User: The target is a universal stress protein from Planococcaceae: MYQHVLVAIDGSDHSKRAAQHAIQLVEGTPQAQVTIICAVDYGKSERESNRGLTSEQIAEAARDYLAPFEDIFHQAGVRVKSVIVHGAPGPAIVSHANEHPYDIVIIGSRGLNPVQEFVLGSVSHKVAKRVKVPVLVIK

The starting design is an 86-residue minibinder: MSIIEKIKEEIKELNLEDLSVEEAFDKFADLLMKNGVKSEEYVEELFSEFIEQLLKQKGEEAKEEIGENAQNYHFLFMLMVAIANQ

A model of the two together, with the target as the first chain:
């Protein structure tokens, strides 16, 4: 069914639910691959990217943040890799999803509190509107 | 009063009306750094309080711009906490 699944990870608790749904979606497809994507905006100026941190430190922290999510897939016997892209989350995820041969994009829409729901709604809306493959919004 | 509650009160007292949305998020970032916030749970809670204050002070017409900036900053704040806990 689905051979290459993109899962958007953004630092919220809904990311675990999205990962779990991705596992269900590829169940019975042993050659399927999941790519987890994290968008990081280093800022537009030295001030914004810095807050005392280099872009290299931020990228490393993002990779470390993704490692537990990779473990979820590994423990389920699902092939996984991680991609970190630079830019605002919505546009960066859309560009990546449309430039690679993914079959479906999975993204969370519901958080633990009203602010997470507000933020996730903004990203999931943009992804659902602009991505050219099916989008599964996890609520 | 706990440290998190003191920071929440500081957020409620911010005058954000005359700041651009981006400037407001920068001010919040500086507040998190100043207070040495090291907990993802605290970041989520403080972020929620800040967004509520920003929406209240800027109004509904700024909602889309606030959401876009929130997307850019939320994950960066989570990474800041991850780095601080290394």
């Amino acid at each position: 069914m689905y051979q290459h699944v993109l899962v958007a990870i953004d630092g919220s608790d809904h990311s675990k639910r999205a990962a779990q749904h991705a596992i269900q979606l590829v169940e019975g497809t042993p050659q399927a691959q999941v790519t987890i994507i994290c968008a990081v905006d280093y800022g537009k100026s030295e001030r914004e990217s810095n807050r005392g941190l280099t872009s290299e430190q931020i990228a490393e922290a993002a990779r470390d943040y993704l490692a537990p999510f990779e473990d979820i897939f590994h423990q389920a016997g699902v092939r996984v890799k991680s991609v970190i892209v630079h830019g605002a989350p919505g546009p960066a995820i859309v560009s990546h999803a449309n430039e690679h041969p993914y079959d479906i994009v999975i993204i969370g829409s519901r958080g633990l509190n009203p602010v997470q729901e507000f933020v996730l709604g903004s990203v999931s809306h943009k992804v659902a509107k602009r991505v050219k493959v099916p989008v599964l919004v996890i609520k | 009063m706990s440290i998190i509650e003191k920071i929440k009160e500081e957020i409620k007292e911010l005058n954000l009306e005359d700041l651009s949305v981006e400037e407001a998020f920068d001010k919040f970032a500086d507040l998190l750094m100043k207070n040495g916030v090291k907990s993802e749970e605290y970041v989520e809670e403080l972020f929620s309080e800040f967004i509520e204050q920003l929406l209240k002070q800027k109004g509904e017409e700024a909602k889309e711009e606030i959401g876009e900036n929130a997307q850019n900053y939320h994950f960066l704040f989570m990474l800041m906490v991850a780095i601080a806990n290394q």

Where do they meet?

Advisor: Binder helix 4 supplies most of the interface. Its Phe75 sits among target Asp10, Gly11, Cys38, Val40, Ala62 and Tyr65, while its Leu79 and Ile83 cover the area around target Ala61. Helix 2 offers acidic side chains to target Arg51, and helix 3 lies by target Val115 and Gln116. All structures and binding outcomes here come from computed models of the complex, not from measurements.

User: What does E44D+I66E+F75Q do to the binder?

Advisor: Predicted binding is reduced. The variant cannot be placed reliably, so its contacts are unknown. Replacing an enclosed aromatic ring with polar glutamine is a plausible cause, though shortening binder Glu44 could also cost its hydrogen bond to target Gln116. The starting design remains the template, the best so far, on which each step builds.

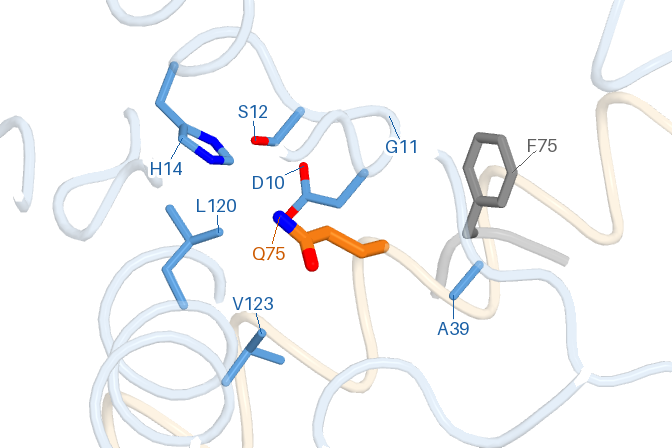
F75Q is overlaid on the earlier pose near target Asp10, Gly11 and Val123, with the old side chain gray, the new one orange and target residues blue. Only one of the repeated predictions is pictured each time, with dashes for its possible hydrogen bonds; the discussion ignores those that don't recur across predictions.

User: What about A29E+A70L+L79I?

Advisor: Predicted binding is essentially unchanged. Binder Glu29 adds a salt bridge to target Arg51, Leu70 reaches target Gln116 and Leu120, and Ile79 still covers target Ala61 and Ala62. Packing lost at target Val123 and Ile58 may offset the gains. The template stays.

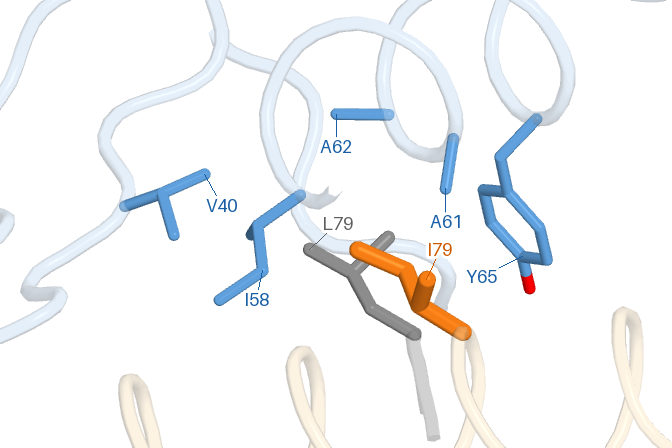
L79I is shown with target Val40, Ile58, Ala61, Ala62 and Tyr65.

User: And E40L+G67F?

Advisor: The modelled interface deteriorates. Binder Glu40 has no lasting contact in the template, and Gly67 only grazes target Ser122. There may be too little room for a ring at 67, but without a dependable pose that is a guess.

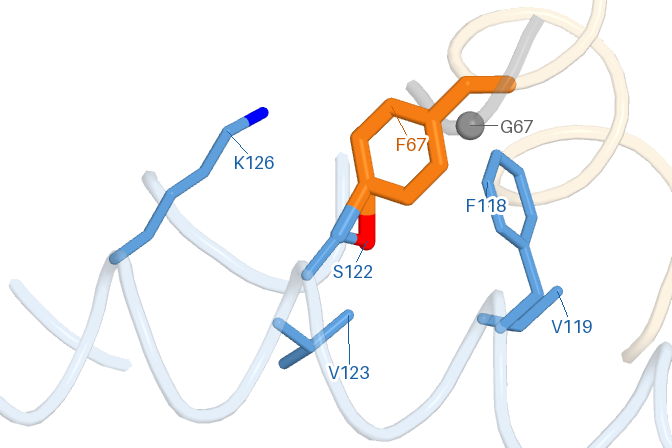
G67F appears beside target Phe118, Val119, Ser122 and Val123.

User: How does E22L+D26E fare?

Advisor: The modelled interaction stays about as strong, so neither mutation is kept. Both original acids sit near target Glu48, and that like-charge proximity disappears. Binder Glu26 retains the salt bridge to target Arg51 and adds a backbone hydrogen bond, while Leu22 finds no steady partner. Easing the repulsion this way seems to offer little.

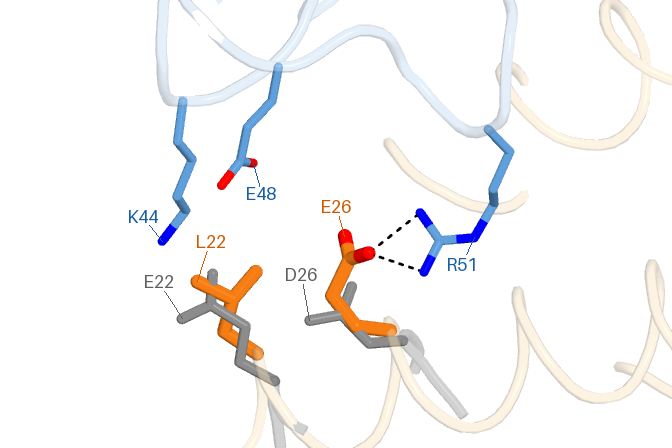
D26E and E22L are drawn with target Lys44, Glu48 and Arg51.

User: What happens with S48N+N72S?

Advisor: Predicted binding is greatly improved, and this becomes the template. Binder Asn48 trades a hydrogen bond to target Asn113 for packing against target Val115 and Gln116. Where binder Asn72 rests on target Pro89, the smaller serine hydrogen-bonds to target Asp41 and touches target Lys44. Binder Asn69 and Tyr73 also meet that lysine, and Glu22 pairs with target Arg47. The helix may be seating more snugly, though the two mutations share the credit.

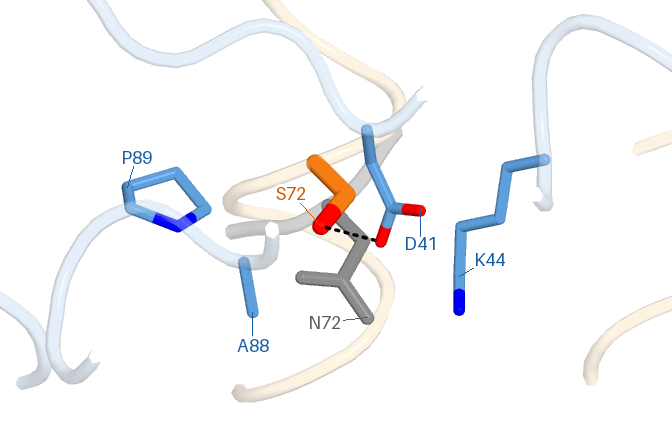
N72S is shown among target Asp41, Lys44, Ala88 and Pro89.

User: What does E22Q+F47S give?

Advisor: It is expected to be a much weaker binder. Neutral Gln22 cannot keep the salt bridges that binder Glu22 now makes with target Lys44 and Arg47. Binder Phe47 only brushes target Val119, but its ring may support the binder's own fold. Either loss could explain why packing elsewhere also loosens.

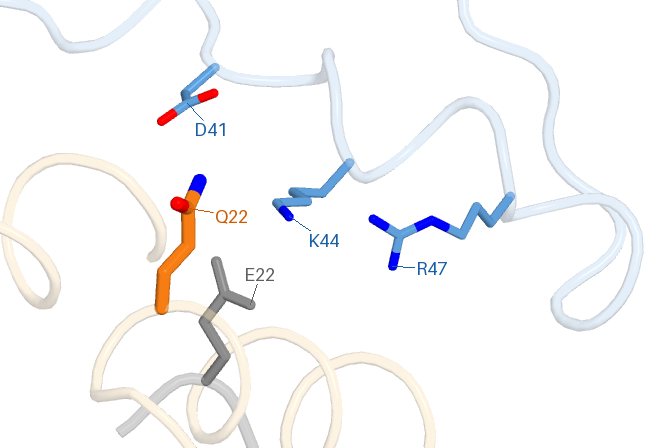
E22Q appears with target Asp41, Lys44 and Arg47.

User: And K63R+A70F?

Advisor: The modelled interface holds about level, and the template stays. Binder Arg63 remains against target Phe118 and adds a hydrogen bond to its backbone. Position 70 moves from target Val119 to Gln116 and Leu120. Binder Glu22 loses its salt bridge to target Arg47, perhaps cancelling the added contacts.

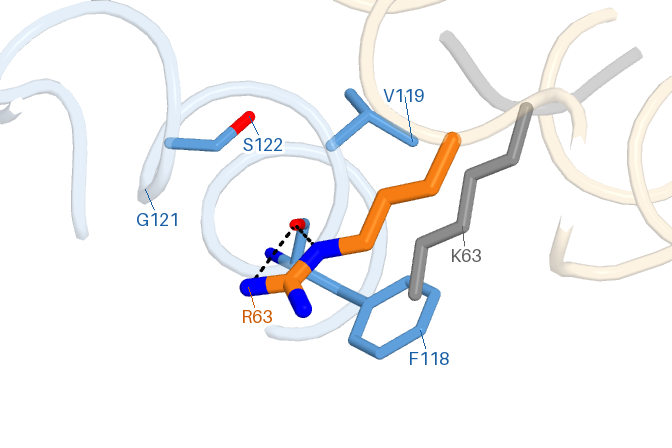
K63R is drawn beside target Phe118, Val119 and Ser122.

User: How about F47L+A70I+S72Q?

Advisor: The modelled interaction gets much weaker, and no trustworthy pose emerges. Glutamine may be too long to reproduce the hydrogen bond from binder Ser72 to target Asp41. Branched Ile70 might also crowd target Val119, and the binder loses its Phe47 ring, so the cause is unresolved.

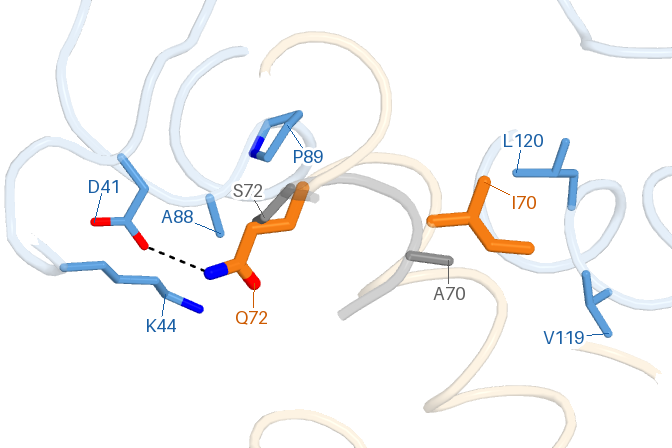
S72Q and A70I are shown with target Asp41, Lys44, Val119 and Leu120.

User: What comes of E22L+A29L+E52I?

Advisor: Predicted binding is reduced. Binder Leu22 gives up the salt bridges to target Lys44 and Arg47, Leu29 only skims target Arg51, and Ile52 touches target Val115 as glutamate does. E22L is tolerated in the earlier step, before those bridges exist, which suggests that the charge matters once it has partners.

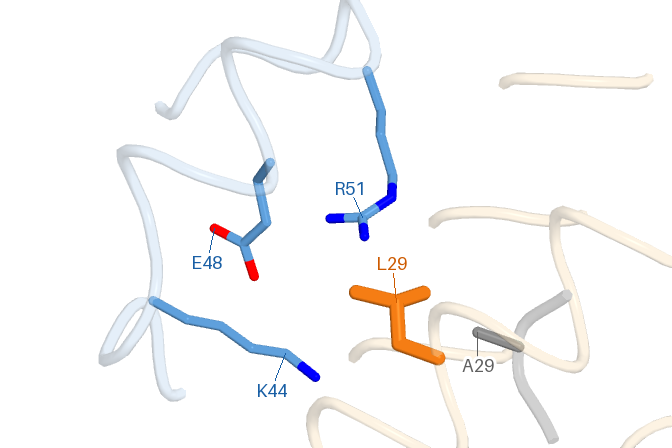
A29L appears near target Lys44, Glu48 and Arg51.

User: What about E23G+Y73L+L76I?

Advisor: This is expected to be a weaker binder. Binder Tyr73 and Leu76 both lean on target Lys44, and neither replacement does, although Ile76 picks up target Ile58. Position 23 has no steady contact either way, but glycine could destabilize its helix.

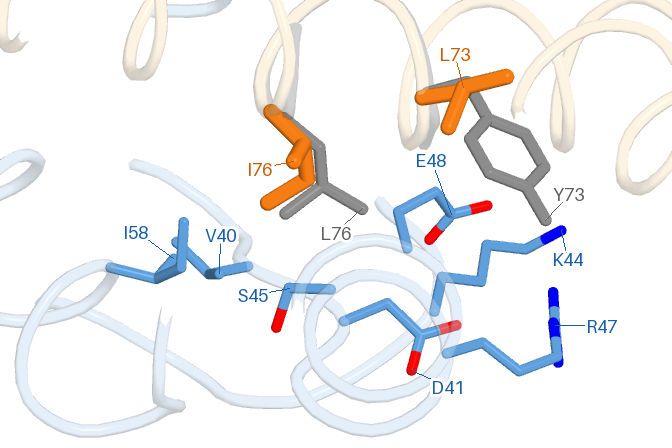
L76I and Y73L are drawn with target Lys44, Ser45, Glu48 and Ile58.

User: And H74F+M78I?

Advisor: The modelled interface improves, and both mutations join the template. Binder His74 and Met78 hardly reach the target, whereas Phe74 lies against target Gly11 and Ser12, and Ile78 against target Tyr65. Glycine leaves the loop backbone accessible, which probably suits a flat ring. Helix 3 also engages, with binder Glu40 meeting target Tyr65 and Glu44 hydrogen-bonding to the backbone of target Asp13.

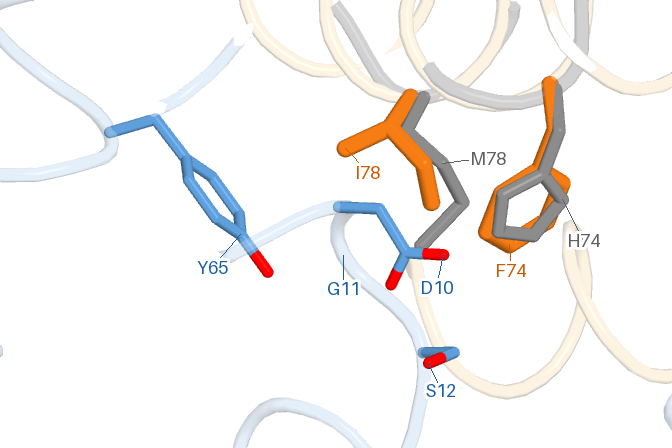
H74F and M78I are shown with target Asp10, Gly11, Ser12 and Tyr65.

User: How does E52A+K63A+Q71D fare?

Advisor: The modelled interaction gets stronger, making this the template. Binder Asp71 keeps glutamine's packing against target Pro89 and Val123, but exchanges a hydrogen bond to target Ser122 for a salt bridge to target Lys126. Position 63 shifts from target Phe118 to Val119, and Ala52 just grazes target Gln116. The new charge pair is a likely contributor, though it is not tested alone.

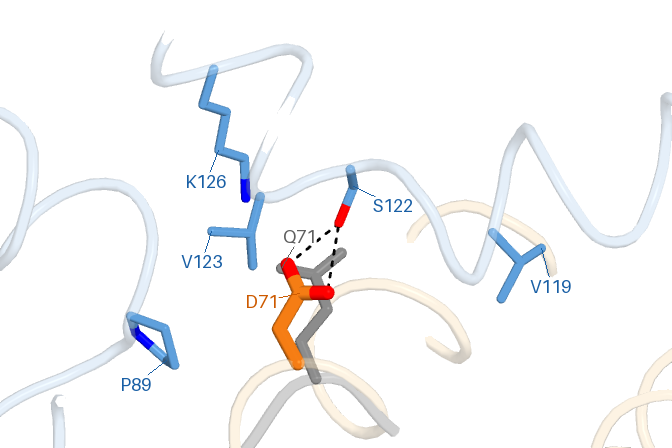
Q71D appears among target Pro89, Ser122, Val123 and Lys126.

User: What does A63S+L79Q do?

Advisor: Predicted binding is sharply reduced. Binder Ser63 still touches target Val119. Gln79 gains a hydrogen bond to the backbone of target Ala62 but loses leucine's contact with target Tyr65. Burying an amide on this nonpolar patch probably costs more than the bond repays.

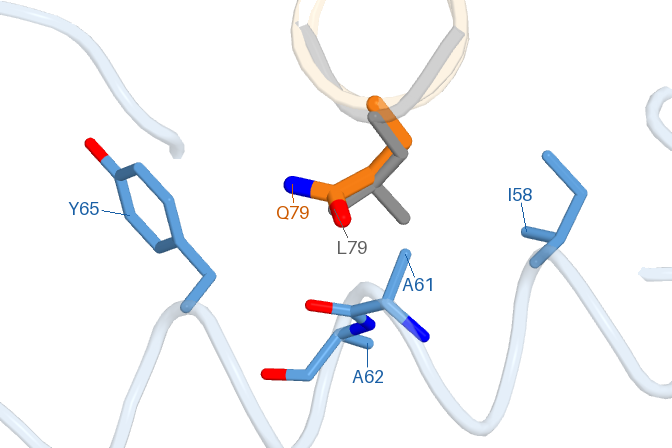
L79Q is drawn with target Ile58, Ala61, Ala62 and Tyr65.

User: And E23N+F74Y?

Advisor: Predicted binding is about the same, so the template stands. Binder Asn23 turns a faint contact with target Arg47 into a hydrogen bond. Tyr74 keeps target Ser12 but leaves target Asp10 and Gly11 for Arg110. This loop seems to accept either ring.

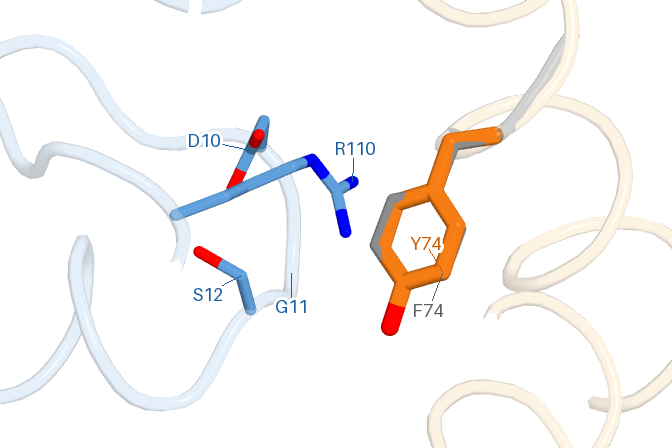
F74Y is shown beside target Asp10, Gly11, Ser12 and Arg110.

User: What happens with S72L+F75L+L79F?

Advisor: The modelled interface deteriorates badly, leaving the binder's placement uncertain. Binder Leu72 has no hydroxyl for target Asp41, Leu75 may underfill the pocket by target Cys38 and Val40, and Phe79 may be too bulky against target Ala61 and Ala62. Any of these could be responsible.

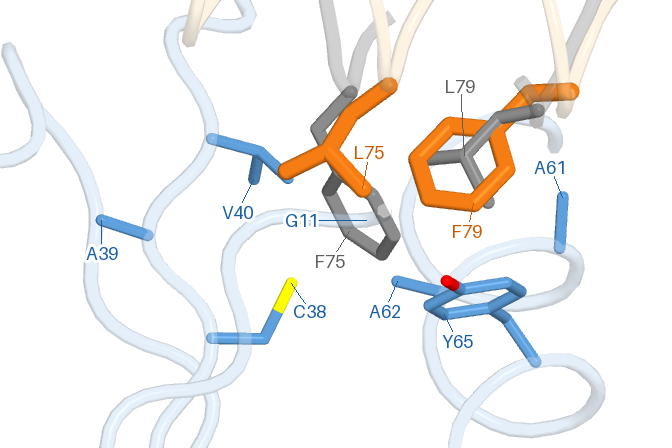
F75L and L79F appear with target Cys38, Val40, Ala61, Ala62 and Tyr65.

User: How about E44A+G67V+I83Y?

Advisor: It is expected to be a far weaker binder, and there is no reliable pose to inspect. Binder Ala44 cannot make glutamate's hydrogen bond to the backbone of target Asp13. Tyrosine may not fit where binder Ile83 nestles among target Leu53, Gln57, Ile58 and Ala61. Both steps that enlarge binder Gly67 fare poorly, hinting at limited space.

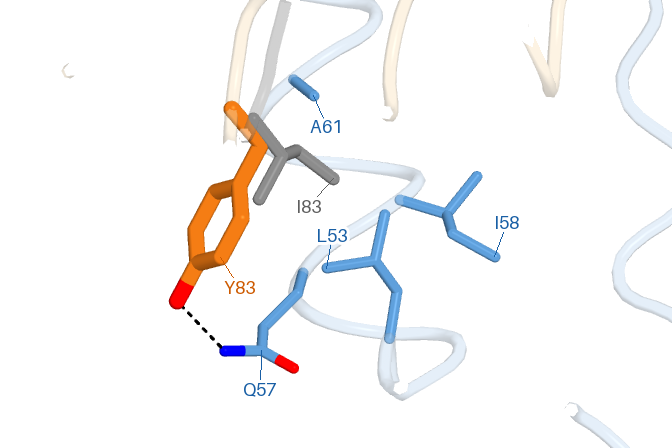
I83Y is drawn among target Leu53, Gln57, Ile58 and Ala61.

User: What does D30E+E44Y+F47Y give?

Advisor: The modelled interaction gets much weaker. Binder Glu30 loses aspartate's salt bridge to target Arg51 despite having the same charge, so length may matter. Tyr44 hydrogen-bonds to the backbone of target Gly11 and Ser12 instead of Asp13, and Tyr47 reaches target Leu120, while binder Ile83 slips off target Ile58. The contacts do not single out one cause.

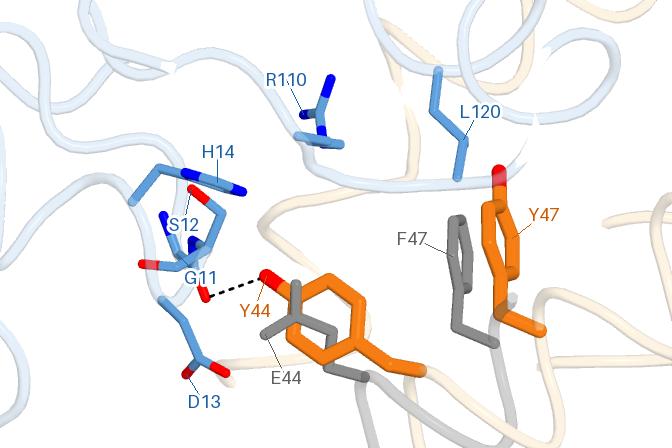
E44Y and F47Y are shown with target Gly11, Ser12, Asp13 and Leu120.

User: And N48S+A63K?

Advisor: Predicted binding is practically unchanged, and the template stays. Both mutations restore starting residues. Binder position 48 only brushes target Gln116 either way, and Lys63 returns from target Val119 to Phe118. This suggests that the earlier gains now rest on other positions, plausibly binder Ser72 and Asp71.

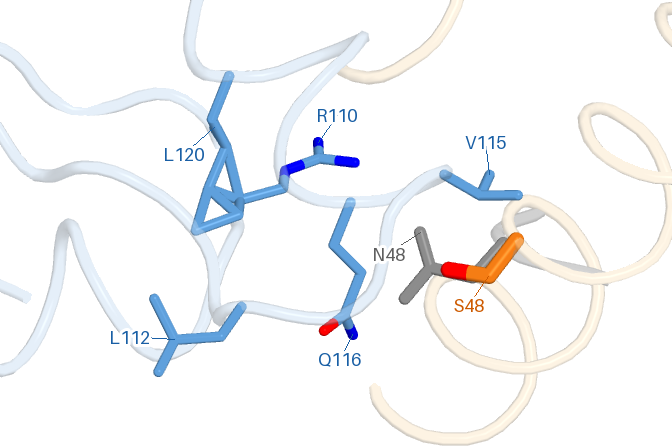
N48S appears near target Leu112, Val115 and Gln116.

User: Which design comes out best overall?

Advisor: The one carrying S48N+E52A+K63A+Q71D+N72S+H74F+M78I. Its interface is confidently modelled, and it is expected to be a much stronger binder than the start.

Its sequence is: MSIIEKIKEEIKELNLEDLSVEEAFDKFADLLMKNGVKSEEYVEELFNEFIAQLLKQKGEEAAEEIGENADSYFFLFILMVAIANQ

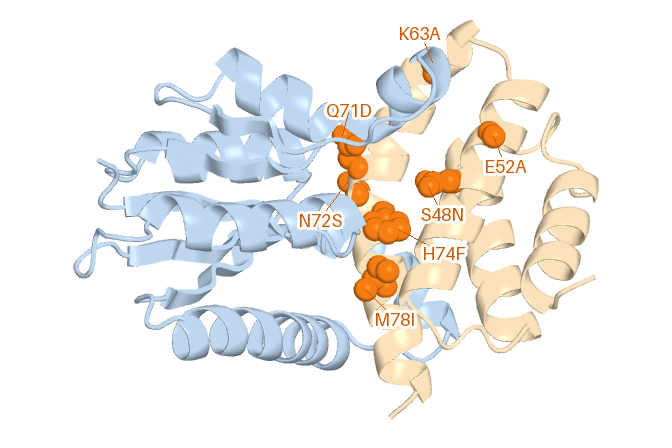
The whole final complex shows the target in pale blue and the binder in pale orange, with side chains that differ from the start as orange spheres.

User: What does this target want from a binder?

Advisor: The predictions favor a nonpolar face on binder helix 4: Phe75 in the pocket by target Cys38 and Val40, phenylalanine or tyrosine at 74 over the target's Ser12 loop, and aliphatic side chains at 78, 79 and 83 along the surface from target Tyr65 to Leu53. Beside that face, they favor small, polar Ser72 for target Asp41, with binder Tyr73 and Leu76 against target Lys44.

Around the rim, they favor acids on the binder: Glu22 for target Lys44 and Arg47, Asp26 and Asp30 for target Arg47 and Arg51, Glu40 for target Lys16, Asp71 for target Lys126, and Glu44 for the backbone of target Asp13.

They disfavor variants that put polar residues at binder 75 or 79, add bulk at 67, 72 or 83, or break the established salt bridges at 22 and 30. Because the mutations come in groups, these preferences are inferences, and extra contacts alone do not ensure stronger predicted binding.